Q: The site is mostly loop, with greasy side chains lying among charged ones. How does a binder cover the first kind while accommodating the second? The target is an L,D-TPase catalytic domain-containing protein from unclassified Gammaproteobacteria.

Target sequence: MYISYYYLRNLFLTLFIFIYSIEAVAESMPIIPKADYILVIKSERKLILYSQDTVIKEFDISLGLAPKGAKIREGDFRTPEGRYYIESKNPDSNYFLSLKISYPNEKEASFAIKNGYSPGGLIMIHGQPNNSEFIENEVKNWDWTDGCIAVSNSDMRYIWESVNEFIPIEIRP

Starting minibinder, 81 residues: QSPPEKAKKMFDELIEMEEKRKKRREEGEGDAEEDEEEFEKFREKLGKALQVVFKVAKEDPKEGKEIFEEFQEKFMEVQSQ

Structure prediction before any mutation:
Amino acid sequence: MYISYYYLRNLFLTLFIFIYSIEAVAESMPIIPKADYILVIKSERKLILYSQDTVIKEFDISLGLAPKGAKIREGDFRTPEGRYYIESKNPDSNYFLSLKISYPNEKEASFAIKNGYSPGGLIMIHGQPNNSEFIENEVKNWDWTDGCIAVSNSDMRYIWESVNEFIPIEIRP
Amino acid sequence: QSPPEKAKKMFDELIEMEEKRKKRREEGEGDAEEDEEEFEKFREKLGKALQVVFKVAKEDPKEGKEIFEEFQEKFMEVQSQ
């Protein structure tokens, strides 16, 4: 049994069209840019991702129950203010995904020790509680955390893909 | 027993817990380890209360927000004393 050159040619053209279609789909898929800096502005309830001094994207955030003033100790429910870096990433968070912030810094730790209390720790940027029937748009600006920075799960996916460990983060009033 | 009533009760209990923790610190009782254990108990109960008020807000956003804001106002009053 012989395969005609027309049959082989058509098979090759079909394969070529299929390969081209794969390339077109891949090129249309969104690419999340890598951030090299994070700015949090507490008074605005915003987290802003930058690359080379250019804004990538802004996100609405929730703060701790006591949203004014910098965190100084365990159990004050305040969100830190200062300069830090992303210490680690956890894909198995009770709050969807989390990025650990390097709170306390040396100055904050020393101040707390001098005053005889724990500065606290485990300050994260994270999503929403797992298994919750959370309405992201209805509660996005409720300051419900113990001092962490919370975002919607969709926003947390973007942040997760954009942010690598050890990039700097600044948290302003 | 309704979700709004449950949320309010849980938040009232959280306020009582925070008042006791603050009073203990003012009296010089407890150490860092005891404070951390009490804080963890508070966090666990807060997480459960938030799940209830978020469910309230899903059904009635205005009612859920009012319940949460009343709690947050009381919480900040205790913190500022």
């Amino acid at each position: 049994m012989y395969i005609s050159y027309y049959y082989l040619r058509n098979l090759f053209l079909t394969l070529f069209i299929f390969i081209y279609s794969i390339e077109a789909v891949a090129e249309s898929m969104p690419i999340i840019p890598k951030a090299d800096y994070i700015l949090v502005i507490k008074s605005e309830r915003k987290l802003i991702l930058y690359s080379q001094d250019t804004v990538i994207k802004e996100f609405d955030i929730s703060l701790g129950l006591a949203p004014k003033g910098a965190k100084i100790r365990e159990g004050d429910f305040r969100t830190p203010e200062g300069r830090y870096y992303i210490e680690s990433k956890n894909p198995d968070s009770n709050y969807f995904l989390s990025l650990k912030i390097s709170y306390p810094n040396e100055k904050e730790a020393s101040f707390a020790i001098k005053n005889g209390y724990s500065p606290g720790g485990l300050i994260m940027i994270h999503g929403q509680p797992n298994n919750s029937e959370f309405i992201e748009n209805e509660v996005k600006n409720w300051d419900w955390t113990d001092g962490c920075i919370a975002v919607s799960n969709s926003d947390m996916r973007y942040i997760w893909e954009s942010v690598n460990e050890f990039i700097p983060i600044e948290i302003r009033p | 027993q309704s979700p709004p009533e449950k949320a309010k009760k849980m938040f009232d209990e959280l306020i009582e817990m925070e008042e006791k923790r603050k009073k203990r610190r003012e009296e010089g009782e407890g150490d860092a380890e005891e404070d951390e254990e009490e804080f963890e108990k508070f966090r666990e109960k807060l997480g459960k209360a938030l799940q209830v008020v978020f469910k309230v807000a899903k059904e009635d956003p205005k009612e859920g927000k009012e319940i949460f804001e009343e709690f947050q106002e009381k919480f900040m009053e205790v913190q500022s004393q």

A: Comparing mutants offers clues. All structures and outcomes here are computed by prediction, not measured.

Q: How do glutamate in place of binder Arg25, serine in place of Leu50 and leucine in place of Phe75 alter recognition?

A: Predicted recognition is essentially unchanged, so the start remains the current lead. Glu25 turns a like-charge encounter with target Arg73 into a salt bridge, though binder Arg21 loses a hydrogen bond. Ser50 still meets target Trp144, and Leu75 keeps target Leu65 and Phe77.

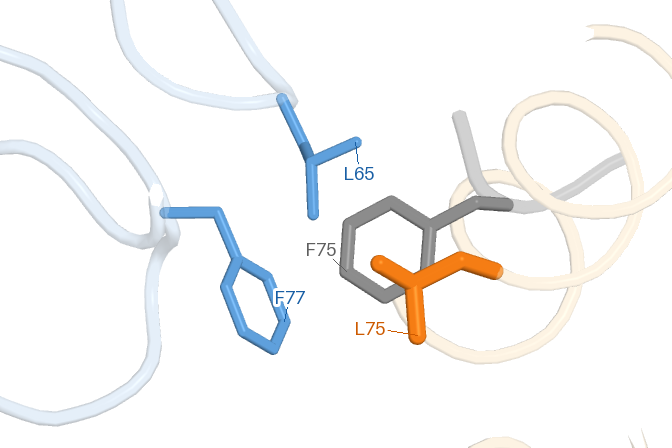
Leucine in place of Phe75 beside target Leu65 and Phe77, with the old side chain gray, the new orange and target residues blue. Here and below, any dashes link polar atoms that lie close in one sampled model; a bond that most other predictions lack is treated as absent in the text.

Q: With leucine in place of Arg25 and lysine in place of Phe75, the mutant binds about as well as the current lead. True or false?

A: False; it is predicted to bind far worse. Leu25 finds no stable partner. Lys75 keeps target Phe77 but loses target Leu65, and its charge probably suits that greasy patch poorly.

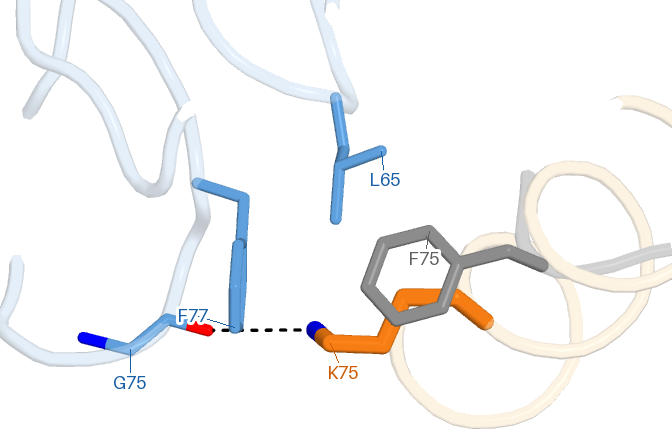
Lysine in place of Phe75, with target Leu65, Gly75 and Phe77.

Q: Do methionine in place of Phe39 and isoleucine in place of Phe68 make a poorer binder?

A: Yes, a far poorer one in prediction. Met39 lets go of target Glu74. Phe68 spans target Leu65, Trp142, Asp143 and Trp144, whereas Ile68 reaches only Trp142, suggesting that a broad ring matters there.

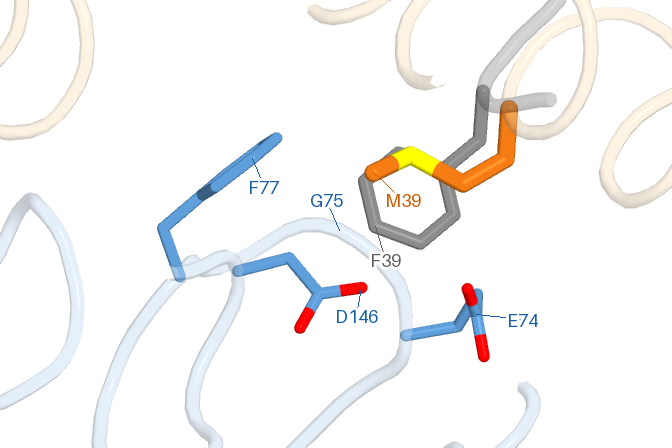
Methionine in place of Phe39, with target Glu74, Gly75, Phe77 and Asp146.

Q: Do lysine in place of Arg21, proline in place of Lys65 and isoleucine in place of Phe75 cost anything?

A: No, predicted binding holds. Lys21 loses the hydrogen bond to target Gly75's backbone, but binder Arg25 gains one to target Glu74's. Pro65 stays against target Trp142, and Ile75 against target Leu65 and Phe77. The current lead stands.

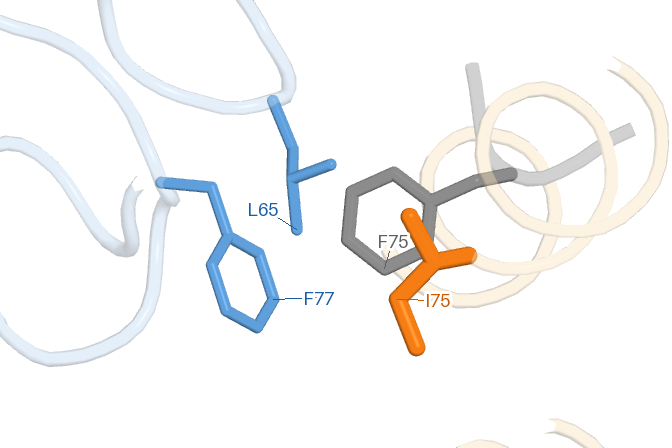
Isoleucine in place of Phe75, with target Leu65 and Phe77.

Q: Which way do tyrosine in place of Leu46 and tryptophan in place of Phe54 push binding?

A: Upward, by prediction, and this mutant becomes the current lead. Leu46 meets only target Leu65; Tyr46 adds target Phe77 and Trp144, hydrogen-bonding to the latter's backbone. Trp54 keeps target Phe134, Val139, Trp142 and Trp144 and extends to Pro129 and Glu133. Larger rings plausibly fill spare room, though neither change is tested alone.

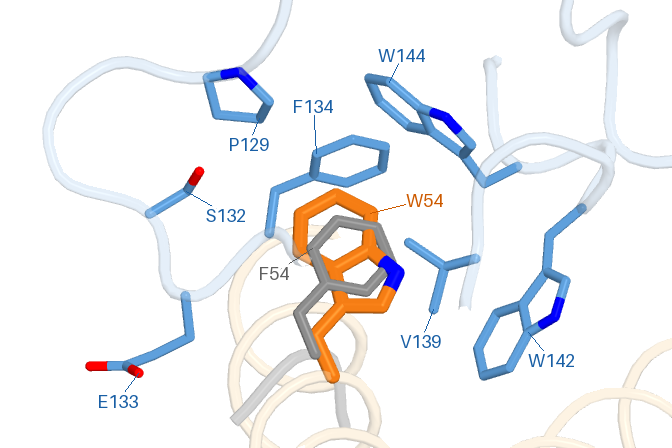
Tryptophan in place of Phe54, with target Pro129, Glu133, Phe134, Val139, Trp142 and Trp144.

Q: Do histidine in place of Gln51, serine in place of Phe68 and leucine in place of Phe71 disrupt association?

A: Yes, modelled association suffers greatly. His51 loses a hydrogen bond to target Glu133's backbone, Ser68 retains only target Trp142, and Leu71 merely grazes target Leu65. Lost hydrophobic cover is a likely cause.

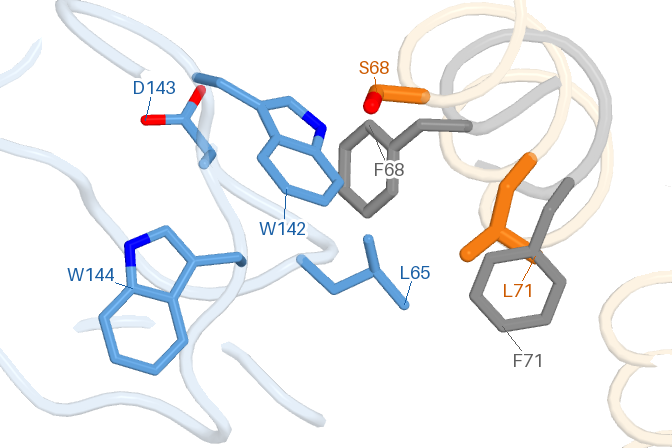
Serine in place of Phe68 and leucine in place of Phe71, with target Leu65, Trp142, Asp143 and Trp144.

Q: How do glutamate in place of Gln51 and arginine in place of Gln72 alter recognition?

A: Predicted recognition worsens sharply. Glu51 leaves target Ser132 and Glu133. Arg72 still touches target Leu65 but lacks glutamine's hydrogen bond to its backbone.

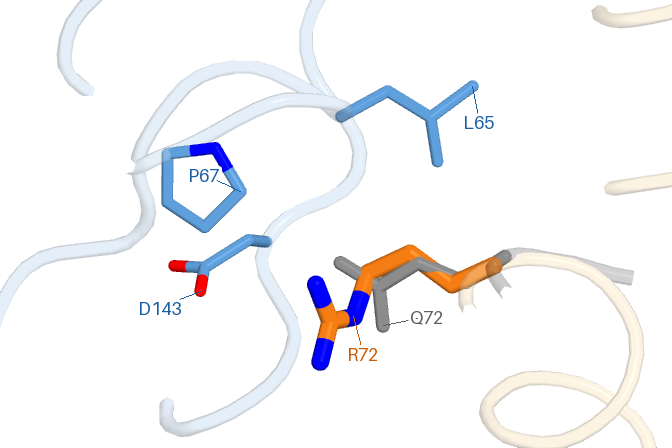
Arginine in place of Gln72, with target Leu65, Pro67 and Asp143.

Q: Glutamate in place of Gly64 and leucine in place of Phe75 leave binding about equal. True or false?

A: False; predicted binding is worse, and the binder sits differently. Gly64 brushes target Trp142, while Glu64 holds nothing. Leu75 trades target Leu65 for Asp76, keeping Phe77. Leucine is tolerated there in an earlier mutant, so suspicion leans toward Glu64.

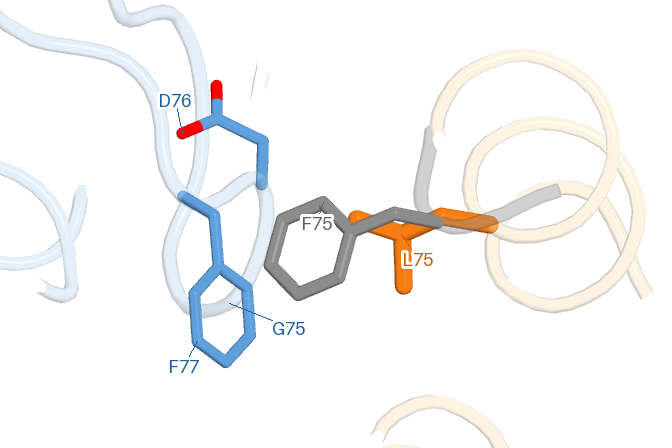
Leucine in place of Phe75 near target Gly75, Asp76 and Phe77, with the old binder laid onto the new pose.

Q: Do leucine in place of Phe42, tryptophan in place of Tyr46 and leucine in place of Phe71 make a poorer binder?

A: Yes, it is predicted to be poorer. Leu42 keeps target Phe77, and Trp46 preserves tyrosine's contacts. However, Leu71 loses target Leu65, perhaps for lack of reach, and binder Gln51 disengages.

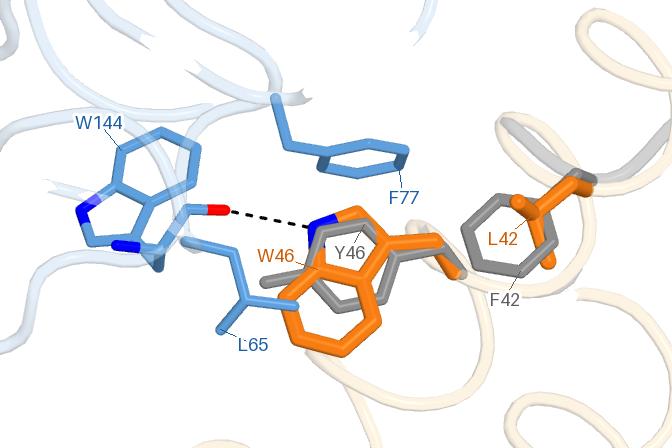
Tryptophan in place of Tyr46 and leucine in place of Phe42, with target Leu65, Phe77 and Trp144.

Q: Do asparagine in place of Arg21 and leucine in place of Lys58 cost anything?

A: No, expected binding holds, and the current lead stays. Asn21 gives up only a faint touch on target Gly75. Leu58 forfeits the salt bridge to target Glu133 but keeps Ile135 and adds Phe134, which may compensate.

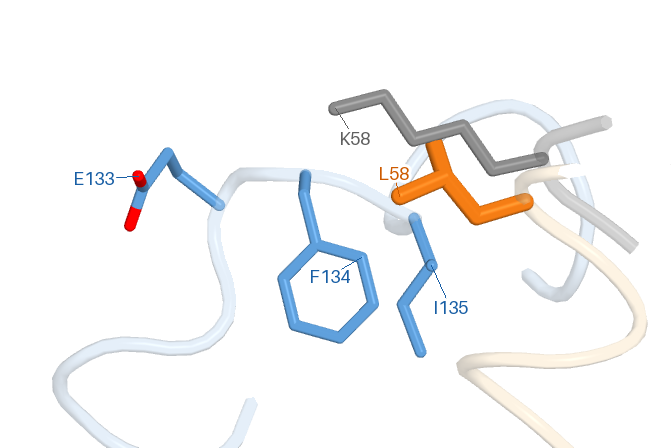
Leucine in place of Lys58, with target Glu133, Phe134 and Ile135.

Q: Which way do tryptophan in place of Phe71 and tyrosine in place of Phe75 push binding?

A: Steeply downward, in prediction. Both still meet target Leu65, and Tyr75 keeps target Phe77, so the contacts explain little. Extra bulk or polarity may fit badly here.

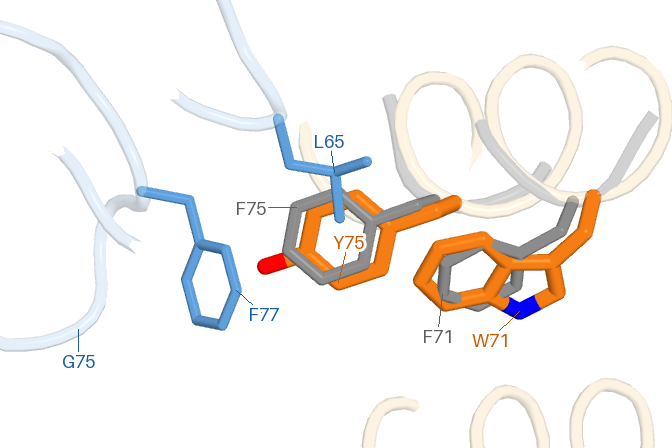
Tyrosine in place of Phe75 and tryptophan in place of Phe71, with target Leu65, Gly75 and Phe77.

Q: Do glutamate in place of Leu50 and arginine in place of Lys58 disrupt association?

A: Yes, predicted association is badly disrupted. Glu50 sets a charge against target Trp144, probably less welcome than neutral leucine or serine. Arg58 loses target Glu133 and Ile135, with no replacement.

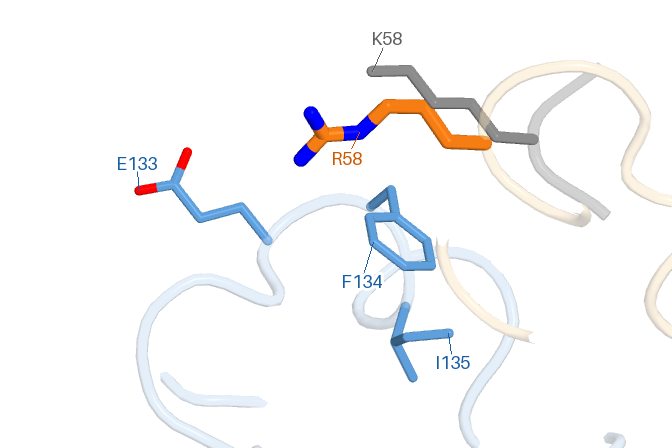
Arginine in place of Lys58, with target Glu133, Phe134 and Ile135.

Q: How do histidine in place of Tyr46 and leucine in place of Lys65 alter recognition?

A: Predicted recognition hardly moves, and the current lead stays. His46 retains only target Leu65, losing the backbone hydrogen bond. The binder's new Leu65 keeps target Trp142 and adds Asn141. Either that compensates, or tyrosine's extra contacts are dispensable.

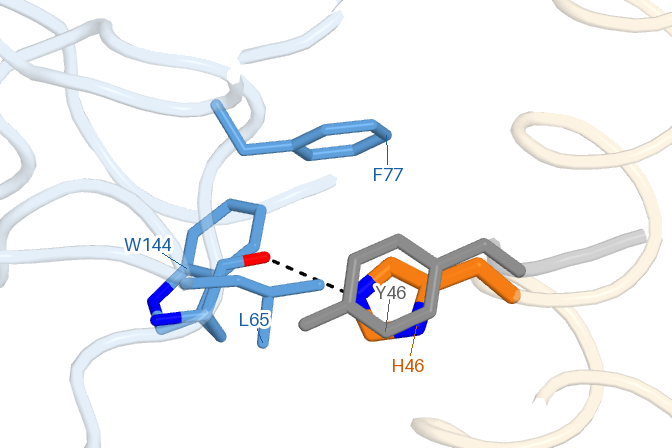
Histidine in place of Tyr46, with target Leu65, Phe77 and Trp144.

Q: Glutamate in place of Asp35, histidine in place of Glu36 and tyrosine in place of Phe39 leave binding about equal. True or false?

A: False; this mutant is predicted to bind better and becomes the current lead. Glu35 forms a salt bridge with target Arg73, which the shorter aspartate misses. His36 replaces a like-charge approach to target Glu74 with a hydrogen bond. Tyr39 keeps the ring's contacts and hydrogen-bonds to target Asp146. All three may contribute.

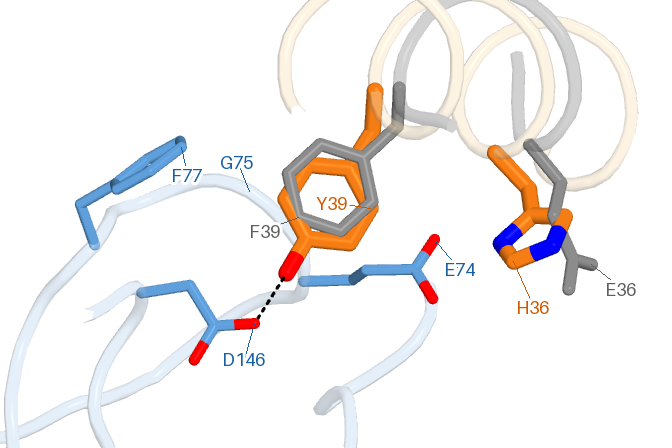
Tyrosine in place of Phe39 and histidine in place of Glu36, with target Glu74, Gly75, Phe77 and Asp146.

Q: Do valine in place of Ala32 and glutamate in place of Gln51 make a poorer binder?

A: No, a roughly equivalent one by prediction, and neither change is kept. Val32 skims the target loop around Tyr117. Glu51 loses target Ser132, and binder Lys58 its salt bridge. Tolerance of Glu51 here suggests that Arg72 drives the earlier drop.

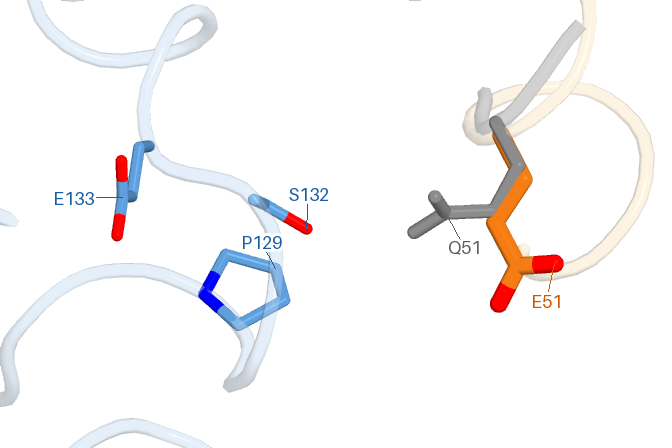
Glutamate in place of Gln51, with target Pro129, Ser132 and Glu133.

Q: Which design is best overall?

A: The one carrying Glu35, His36, Tyr39, Tyr46 and Trp54. It is predicted to bind far better than the start, with a confidently modelled interface.

Final sequence: QSPPEKAKKMFDELIEMEEKRKKRREEGEGDAEEEHEEYEKFREKYGKALQVVWKVAKEDPKEGKEIFEEFQEKFMEVQSQ

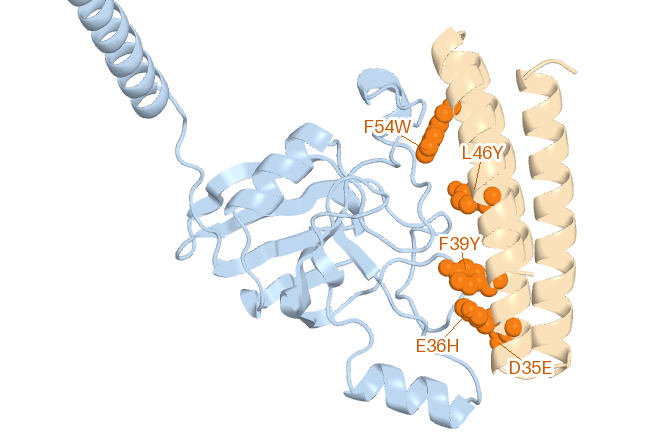
The final complex, with the target pale blue, the binder pale orange and side chains that differ from the start as orange spheres.

Q: What does this target want from a binder?

A: The predictions favor hydrophobic cover over target Leu65, Phe77, Trp142 and Trp144. On the binder, that means large rings at 46 and 54, though histidine can pass at 46, phenylalanine at 68 and 71, and a nonpolar side chain at 75. They also favor polar partners: Glu35 for target Arg73, His36 for target Glu74, Tyr39 for target Asp146 and Gln72 for the backbone of target Leu65.

Since the changes come in groups, the cautions are inferences. The predictions discourage shrinking binder positions 68 or 71, enlarging 71 and 75 together, and adding charge at 50, 64, 72 or 75.